Client: The target is a predicted kinase from Micromonospora, possibly just one domain of it.

Target sequence: MPWASASPETGPHSSPNALLSTRIPAPAGPITVTGVTRLIATRGLPASGKTTFARTLQPSVVRVNRDDLRRMLHGARLFTQWAESQVNTAQRAQVEALLRARVDVCVDDTNLPARTLREWARLAAQHGATFEVHDFTDVPLEECLRRDAARPAEDRVGEEPIRRLHERFLANRPLPLPVPEVTPGRPAAVHPPTGSSGSSTTA

Starting antibody Fv: VH: QVKLVQSGAEVKKPGASVKVSCKASGYTFTNVYTAWVRQAPGQGLEWIGEIYLGSGDTNYAQKFQGRATMTADTSTSTVYMELSSLRSEDTAVYYCARIYLDDPEGAVWGQGTTVTVSS VL: DIQMTQSPSSLSASVGDRVTITCQASQDINIDLNWYQQKPGKAPKLLIYYANNLQSGVPSRFSGSGSGTDYTFTISSLQPEDIATYYCQQEWNLPLTFGGGTKVEIK

A model of the two together, with the target as the first chain:
């Protein structure tokens, strides 16, 4: 029988190796976590090290990944326009729901287009979360190709798709890629939620 | 291939409103941005704003904030743009378009809707 | 708002001439720039995306180049069907903004 992790409420520390209780205590209140929720986006080519980084943050930072959604939703990575549309819908809903629940999230995808990062930053701001980018765009193309080829076949992206992403988003650009500003065209008519130090973005 | 089909031409008086529709025919995604762009006679292109079909989230150019309202009906793959308090300078061809770099293969424009505002 | 200054506003050239149009952004737009062709009475058509990528089905005589704030669109050998107005457009920041257009005519 596993022993309950019933620590007294008087100590500043918890028992990380505590045995599972046969009863789960009721929550102490709305939120007992003291930090600001984080939304982290990895950015880079396939096989640039993004997933390795994202996995070092688990389990406390939940990983959301488009390839996993493709397999879960459609049983395969279809890459058709209709299938990708459904993946995008599911991904956005998943990230938003987790942030609303005050769960730290890592969006582990290529996140190469400027629009993609603007949308993640906006979503984080809407939920009082910080937004940060962990950038892998300066990993050389040939290194990404080598690493991808060494992957198990079911995880391999392939040389042609990786070269196309590089040509489209990275070739002839200063690296690592700059992060675009949050959309400046919207008036700052509403103050930031909850007691932030009154920063507002001028258009 | 996806086509964007817009509602027909409109003639309005100053102070009225106009609502233009943009329906995607063929298979359409619910998770795409549709932009609205207008072109006054003899003039260049002006971005009014955009709407995300799947959620209805919008972004407007500051010039149109408060006058333009975009809505979406995901069940019919249709977006709408309403422009209120019309003036003669709102006379233009109004386009809906998917113009974003995420999917350049999906770049497509509607045929345009002529809106004429005259007293 | 990012202002796009396009020049010239119009030009005339002979069939077979090389045509060059420039576009300058008021800030670095990191090659997030499109070029459109608009023929009279028609909607714009995308020709070039990310400054130098040719859209599928677009003839190879069209090309683009540039980085930072300065971008160039080239028609290597002007054809009669290329009579149109050409626009640059940035997608780095909202609001999306267009250049003023360049009307291209045949002499």
């Amino acid at each position: 029988m596993p022993w309950a992790s019933a620590s007294p409420e008087t100590g500043p520390h918890s028992s990380p190796n505590a045995l599972l209780s046969t009863r789960i205590p009721a929550p102490a209140g709305p939120i007992t976590v003291t930090g600001v929720t984080r939304l982290i986006a990895t950015r880079g080519l396939p096989a640039s090290g993004k997933t390795t980084f994202a996995r070092t943050l688990q389990p406390s930072v939940v990983r959301v990944n488009r390839d996993d959604l493709r397999r879960m939703l459609h049983g395969a990575r279809l890459f058709t326009q209709w299938a990708e549309s459904q993946v995008n819908t599911a991904q956005r809903a998943q990230v938003e729901a987790l942030l609303r629940a005050r769960v730290d999230v890592c969006v582990d995808d290529t996140n190469l287009p400027a629009r993609t990062l603007r949308e993640w930053a906006r979503l984080a701001a809407q939920h009082g979360a910080t937004f940060e980018v962990h950038d892998f765009t300066d990993v050389p193309l040939e290194e990404c190709l080598r690493r991808d080829a060494a992957r198990p076949a079911e995880d391999r992206v392939g040389e042609e798709p990786i070269r196309r992403l590089h040509e489209r988003f990275l070739a002839n650009r200063p690296l690592p890629l700059p992060v675009p500003e949050v959309t400046p065209g919207r008036p700052a008519a509403v103050h930031p939620p909850t007691g932030s130090s009154g920063s507002s973005t001028t258009a | 291939q996806v086509k964007l089909v817009q509602s027909g031409a409109e003639v309005k008086k100053p102070g009225a409103s106009v609502k233009v529709s943009c329906k995607a025919s063929g298979y359409t995604f619910t998770n795409v941005y549709t932009a609205w762009v207008r072109q006054a006679p003899g003039q260049g292109l002006e971005w009014i704003g955009e709407i995300y079909l799947g959620s209805g989230d919008t972004n407007y150019a500051q010039k149109f904030q408060g006058r333009a309202t975009m809505t979406a009906d995901t069940s019919t793959s249709t977006v709408y743009m309403e422009l209120s308090s019309l003036r003669s300078e709102d006379t233009a061809v109004y386009y809906c378009a998917r113009i974003y770099l995420d999917d350049p293969e999906g770049a497509v424009w509607g045929q345009g809707t002529t809106v004429t505002v005259s007293s | 708002d990012i202002q796009m200054t396009q020049s010239p506003s119009s030009l005339s050239a002979s069939v077979g001439d090389r045509v060059t149009i420039t576009c300058q952004a008021s800030q670095d737009i990191n090659i997030d720039l499109n070029w459109y062709q608009q023929k009279p009475g028609k909607a714009p058509k995308l020709l070039i995306y990310y400054a130098n990528n040719l859209q599928s089905g677009v003839p190879s005589r069209f090309s683009g180049s540039g980085s930072g704030t300065d971008y160039t669109f080239t028609i290597s050998s002007l054809q009669p069907e290329d009579i149109a107005t050409y626009y640059c457009q940035q997608e780095w920041n909202l609001p999306l903004t267009f250049g003023g257009g360049t009307k291209v005519e045949i002499k």

Consultant: All structures and binding effects here are computed predictions, not laboratory measurements.

Client: Numbering each chain sequentially, light-chain D32 forms a salt bridge with target R173. Is D32E predicted to bind more strongly or more weakly than the starting template?

Consultant: Neither; it comes out about equal, so the template stays. The binder shifts but E32 keeps the bridge, suggesting either acid can serve.

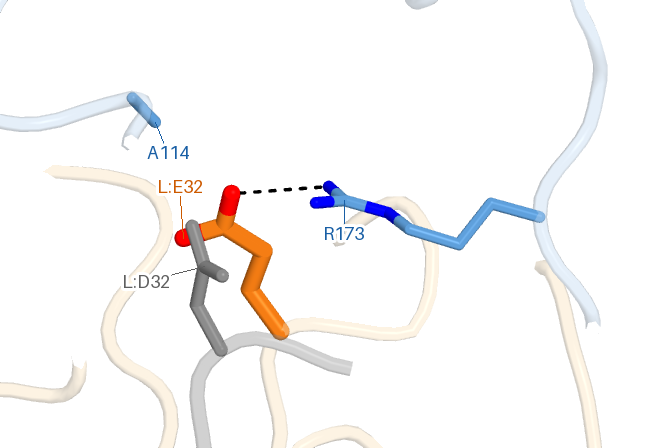
Light-chain D32E beside target A114 and R173, with the old side chain gray, the new one orange and target residues blue. Each close-up shows one of several predicted models, with close polar atoms joined by dashes; the discussion ignores those that don't recur across predictions.

Client: Heavy-chain F29 rests against target Q81. What does F29L do to binding?

Consultant: It leaves predicted binding about unchanged. The binder moves and L29 has no lasting contact, so the ring seems dispensable here.

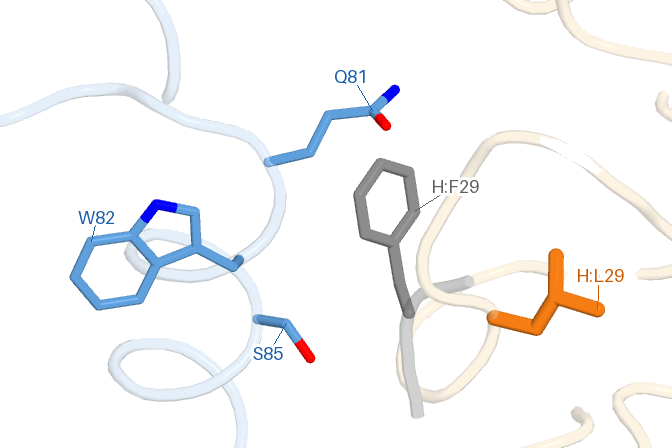
Heavy-chain F29L near target Q81, W82 and S85.

Client: Heavy-chain D57 pairs with target R92, Y100 lies against target R115, and G106 has no steady contact. Is D57E/Y100F/G106S worse than the template?

Consultant: No, it is predicted to be equivalent. In a shifted pose, E57 meets target V190 and hydrogen-bonds to the H191 backbone, F100 meets target T194, and S106 grazes target Q81. The new contacts may offset those lost.

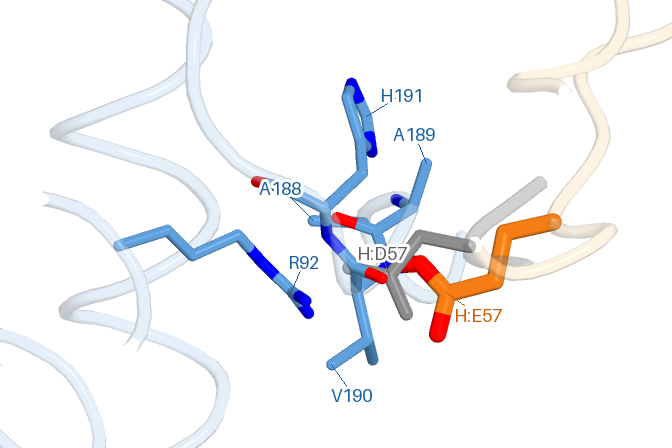
Heavy-chain D57E with target R92, V190 and H191.

Client: Heavy-chain Y27 grazes target Q81, while Y33 contacts target R115 and hydrogen-bonds to E119. Light-chain Y50 lies against target R168 and F169. Is heavy-chain Y27F/Y33L with light-chain Y50K stronger or weaker?

Consultant: Much weaker in the prediction, with no reliable placement on the target. Leucine cannot make the tyrosine's hydrogen bond, and lysine brings positive charge toward an arginine, but their effects cannot be separated.

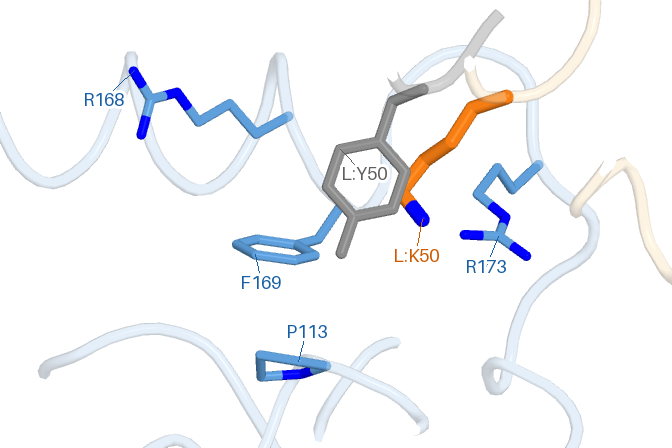
Light-chain Y50K with target R168, F169 and R173.

Client: Heavy-chain E50 bridges to target R115 but sits near the like-charged target E119. Explain what E50Q does.

Consultant: It greatly impairs predicted binding, leaving no dependable pose. Glutamine keeps the size and drops the charge, so attraction to R115 probably outweighs repulsion from E119 in this template.

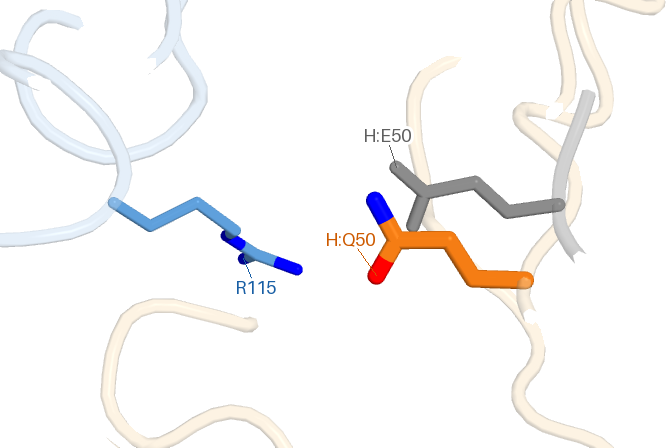
Heavy-chain E50Q beside target R115.

Client: Back to heavy-chain F29, against target Q81. Is F29V worse?

Consultant: No, it is computed to be equivalent, and the template stays. V29 still reaches Q81 as the binder resettles, and heavy-chain N31 gains a hydrogen bond to target T89. Smaller hydrophobic residues appear tolerated here.

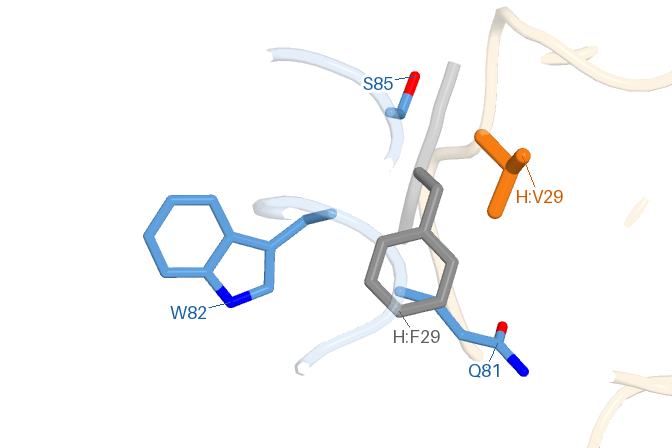
Heavy-chain F29V near target Q81, W82 and S85.

Client: Heavy-chain N31 touches target S85 and N88. Light-chain N30 contacts target P178 and bonds through its backbone to R173, while N93 skims target R118, P180, E181 and P184. Is heavy-chain N31D with light-chain N30S/N93S stronger or weaker?

Consultant: Weaker, by prediction, and its placement is uncertain. D31 might be repelled by target E84, or the shorter serines might lose contact; no single cause is established.

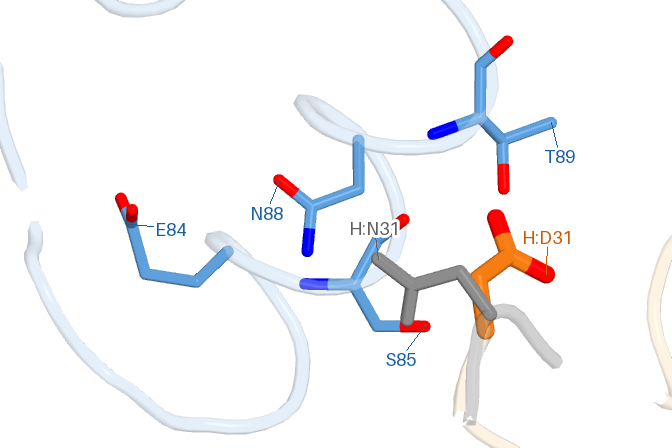
Heavy-chain N31D, laid onto the earlier pose, with target E84, S85, N88 and T89.

Client: Heavy-chain L101 has no steady contact. Light-chain I31 touches target R173, and L94 brushes target R115, R118, R122 and P184. What does heavy-chain L101I with light-chain I31F/L94E do?

Consultant: It greatly enhances predicted binding and becomes the template. E94 forms salt bridges with target R118 and R122, F31 covers target R173 and P174, and I101 grazes target R168. As the binder repositions, heavy-chain D102 and D103 pair with target R168 and R115, respectively, while heavy-chain E50 loses its bridge. Better charge matching and broader packing plausibly contribute, though no replacement can claim the gain alone.

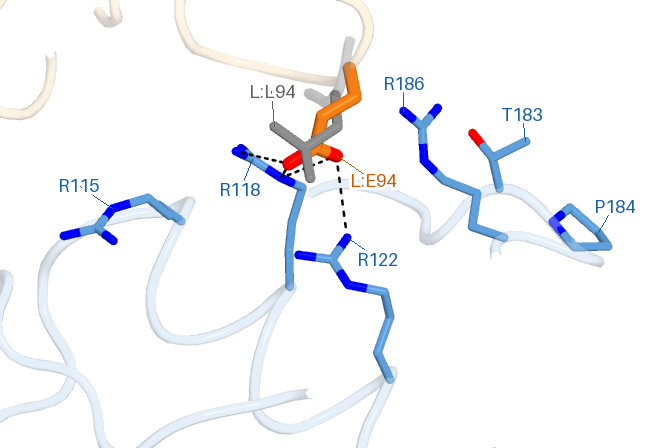
Light-chain L94E with target R115, R118 and R122.

Client: Heavy-chain F29 now touches target Q81, W82 and S85, Y100 lies against target R115, and D102 pairs with target R168. Is F29H/Y100H/D102Y worse than this template?

Consultant: Yes, it is predicted to be far worse. In an altered pose, H29 hydrogen-bonds to target Q81, but H100 has no lasting contact and Y102 only skims R168. Loosening the hold on both arginines is a plausible cause.

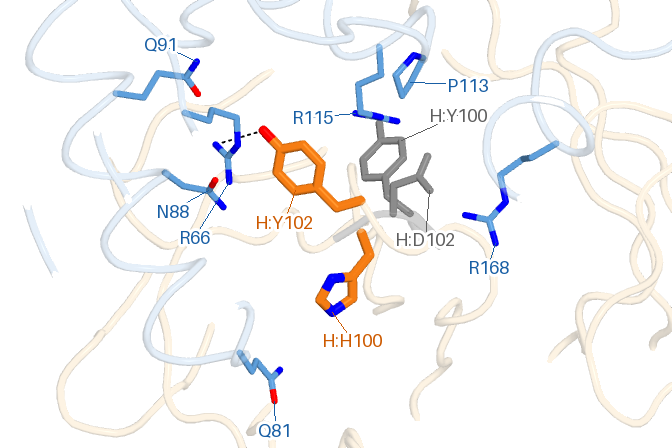
Heavy-chain D102Y and Y100H with target residues including P113, R115 and R168.

Client: Light-chain N30 sits against target P178. Is N30D stronger or weaker?

Consultant: Much weaker, as modelled. D30 still touches P178, but the binder moves: heavy-chain D102 and D103 lose their salt bridges, although E50 regains its own. A charge beside proline, with no partner, may be costly. Evidently an arginine-rich target does not welcome acids everywhere.

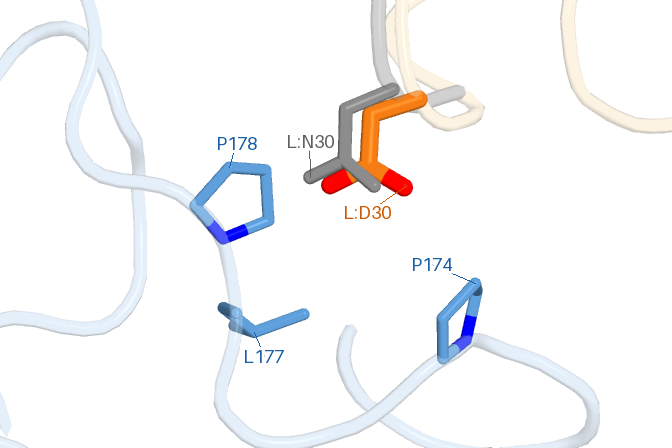
Light-chain N30D near target P174, L177 and P178.

Client: Heavy-chain P104 makes no steady contact in this template. Explain what P104T does.

Consultant: It enhances predicted binding and is carried forward. The T104 backbone hydrogen-bonds to target R168, and in the adjusted pose heavy-chain T30 gains hydrogen bonds to target S85, though heavy-chain D102 loses its bridge. Removing proline's constraint may let the loop settle better.

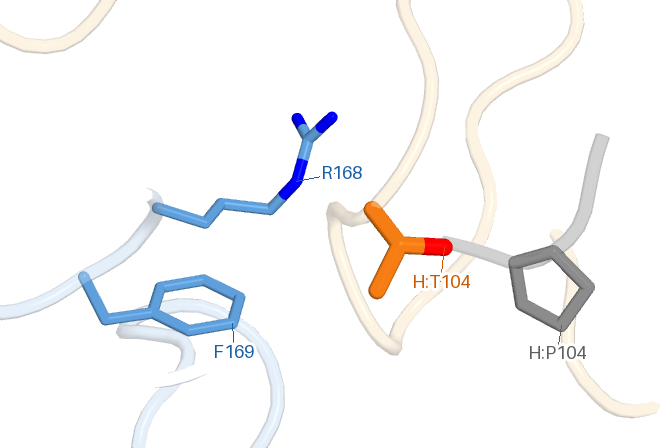
Heavy-chain P104T with target R168 and F169, the old binder laid onto the new pose.

Client: Heavy-chain Y33 touches target R115 and hydrogen-bonds to E119, I99 also touches R115, and T104 has that bond to R168. Is Y33W/I99L/T104M worse?

Consultant: Yes, far worse in the prediction. W33 keeps R115 but loses E119, L99 loses contact, and M104 merely brushes R168. The binder shifts, and heavy-chain T30 gives up bonds to target S85. The lost hydrogen bonds may together explain the drop.

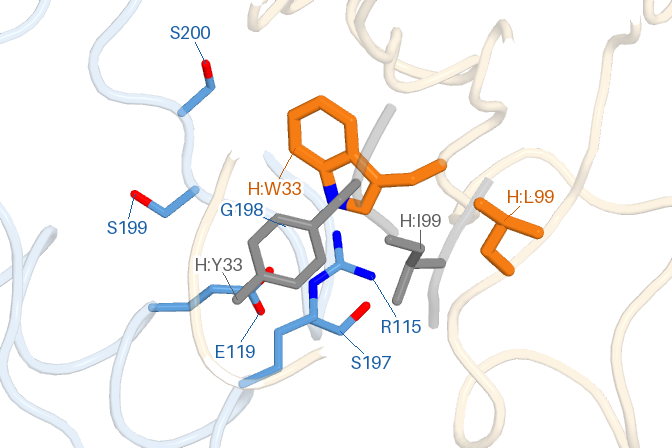
Heavy-chain Y33W and I99L with target residues including R115 and E119.

Client: Heavy-chain T28 grazes target S85, T58 hydrogen-bonds to the target R186 backbone and touches A188, and I99 meets target R115. Is T28L/T58Y/I99Q stronger or weaker?

Consultant: Much weaker, by prediction. L28 and Q99 make no steady contact, and Y58 trades the hydrogen bonds for contact with target A189. With the binder displaced, heavy-chain I101 also leaves target R115 and T116. Both mutants replacing I99 lose its R115 contact, which may matter, but neither isolates it.

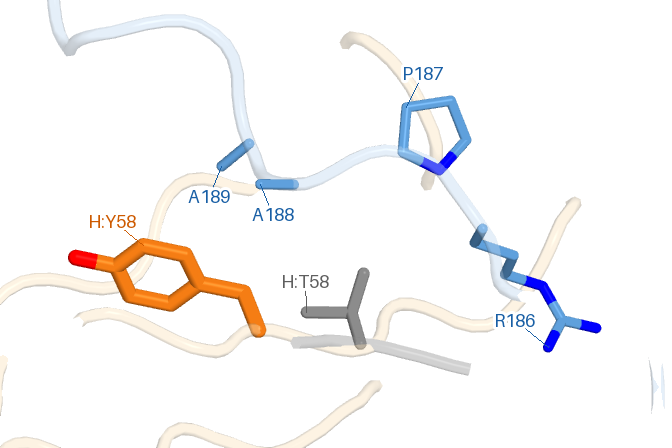
Heavy-chain T58Y beside target R186, P187, A188 and A189.

Client: Heavy-chain G54 skims target N88 and R92. Light-chain Y50 lies against target F169 and R173, and N52 has no steady contact. What does heavy-chain G54A with light-chain Y50N/N52M do?

Consultant: It greatly impairs predicted binding. A54 still only skims its neighbours, M52 meets target N172, and N50 swaps the ring's packing for a hydrogen bond to the target R168 backbone. Heavy-chain T104 loses its bond to R168. I suspect the missing ring, since the Y50K mutant also fares badly, but both carry other replacements.

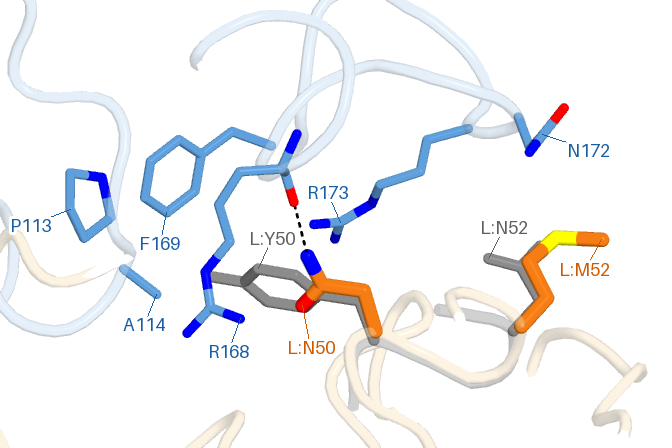
Light-chain Y50N and N52M with target R168, F169, N172 and R173.

Client: Heavy-chain T30 hydrogen-bonds to target S85 and T89, and G54 skims target N88 and R92. Light-chain E94 pairs with target R122. Is heavy-chain T30N/G54L with light-chain E94F worse?

Consultant: No, it is predicted to be better and becomes the template. N30 hydrogen-bonds to target N88, T89 and the S85 backbone, while L54 nestles against N88 and R92. F94 only grazes target R118, and in the new pose heavy-chain D57 meets R122. A closer fit along the helix bearing N88 may outweigh the lost salt bridge, so the acid at light-chain 94 appears dispensable in this combination.

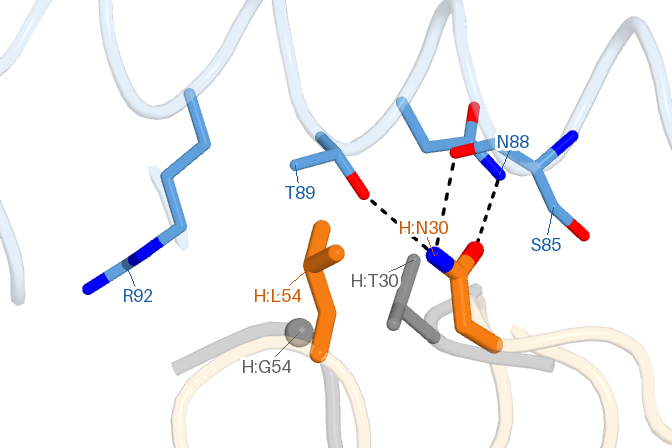
Heavy-chain T30N and G54L with target S85, N88, T89 and R92.

Client: Heavy-chain S55 touches target R92. Is S55Y stronger or weaker?

Consultant: Much weaker, as computed. Y55 still contacts R92, but the binder shifts, breaking hydrogen bonds from heavy-chain D57 to target Q126 and from the T58 backbone to target R122. The bulky ring probably pushes this loop out of position.

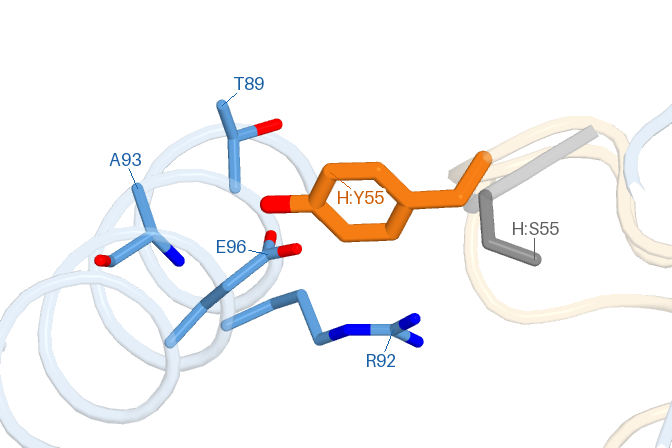
Heavy-chain S55Y with target T89, R92, A93 and E96, the old binder laid onto the new pose.

Client: Which design is best overall?

Consultant: The one carrying heavy-chain T30N/G54L/L101I/P104T and light-chain I31F/L94F. It is predicted to bind far better than the start, with a confidently modelled interface.

Final sequence: VH: QVKLVQSGAEVKKPGASVKVSCKASGYTFNNVYTAWVRQAPGQGLEWIGEIYLLSGDTNYAQKFQGRATMTADTSTSTVYMELSSLRSEDTAVYYCARIYIDDTEGAVWGQGTTVTVSS VL: DIQMTQSPSSLSASVGDRVTITCQASQDINFDLNWYQQKPGKAPKLLIYYANNLQSGVPSRFSGSGSGTDYTFTISSLQPEDIATYYCQQEWNFPLTFGGGTKVEIK

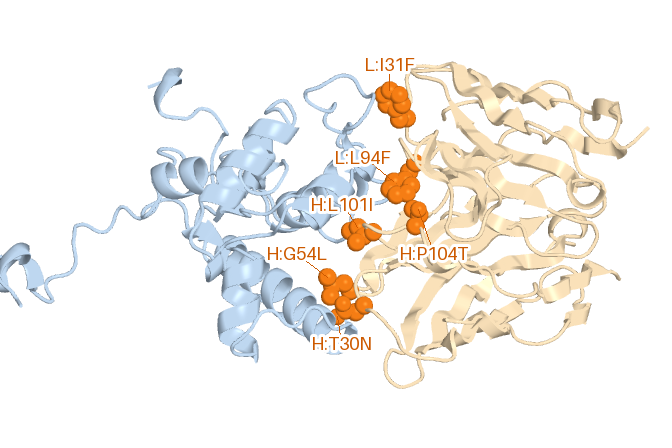
The final complex, target pale blue and binder pale orange, with side chains that differ from the start as orange spheres.

Client: What does this target want from a binder?

Consultant: The predictions favor acids placed against its arginines: heavy-chain E50 and light-chain E91 at target R115, heavy-chain D57 at R92, and heavy-chain D103 at R168. Of these, only E50 has support from a single replacement.

They also favor aromatic packing, with light-chain F31, Y50 and W92 covering target F169, R173, P174 and P178 to P180, and heavy-chain Y33 lying against target R115 while hydrogen-bonding to E119. Heavy-chain I101 adds packing at target R115 and T116. Along the target helix from S85 to R92, the best design uses polar N30 and hydrophobic L54 on the heavy chain. Threonine is preferred to proline at heavy-chain 104, while heavy-chain 29 tolerates smaller hydrophobic residues.

They disfavor neutralizing heavy-chain E50, an acid at light-chain 30 and a bulky ring at heavy-chain 55. Replacing heavy-chain Y33 or light-chain Y50 also looks risky, though that evidence comes only from combined replacements.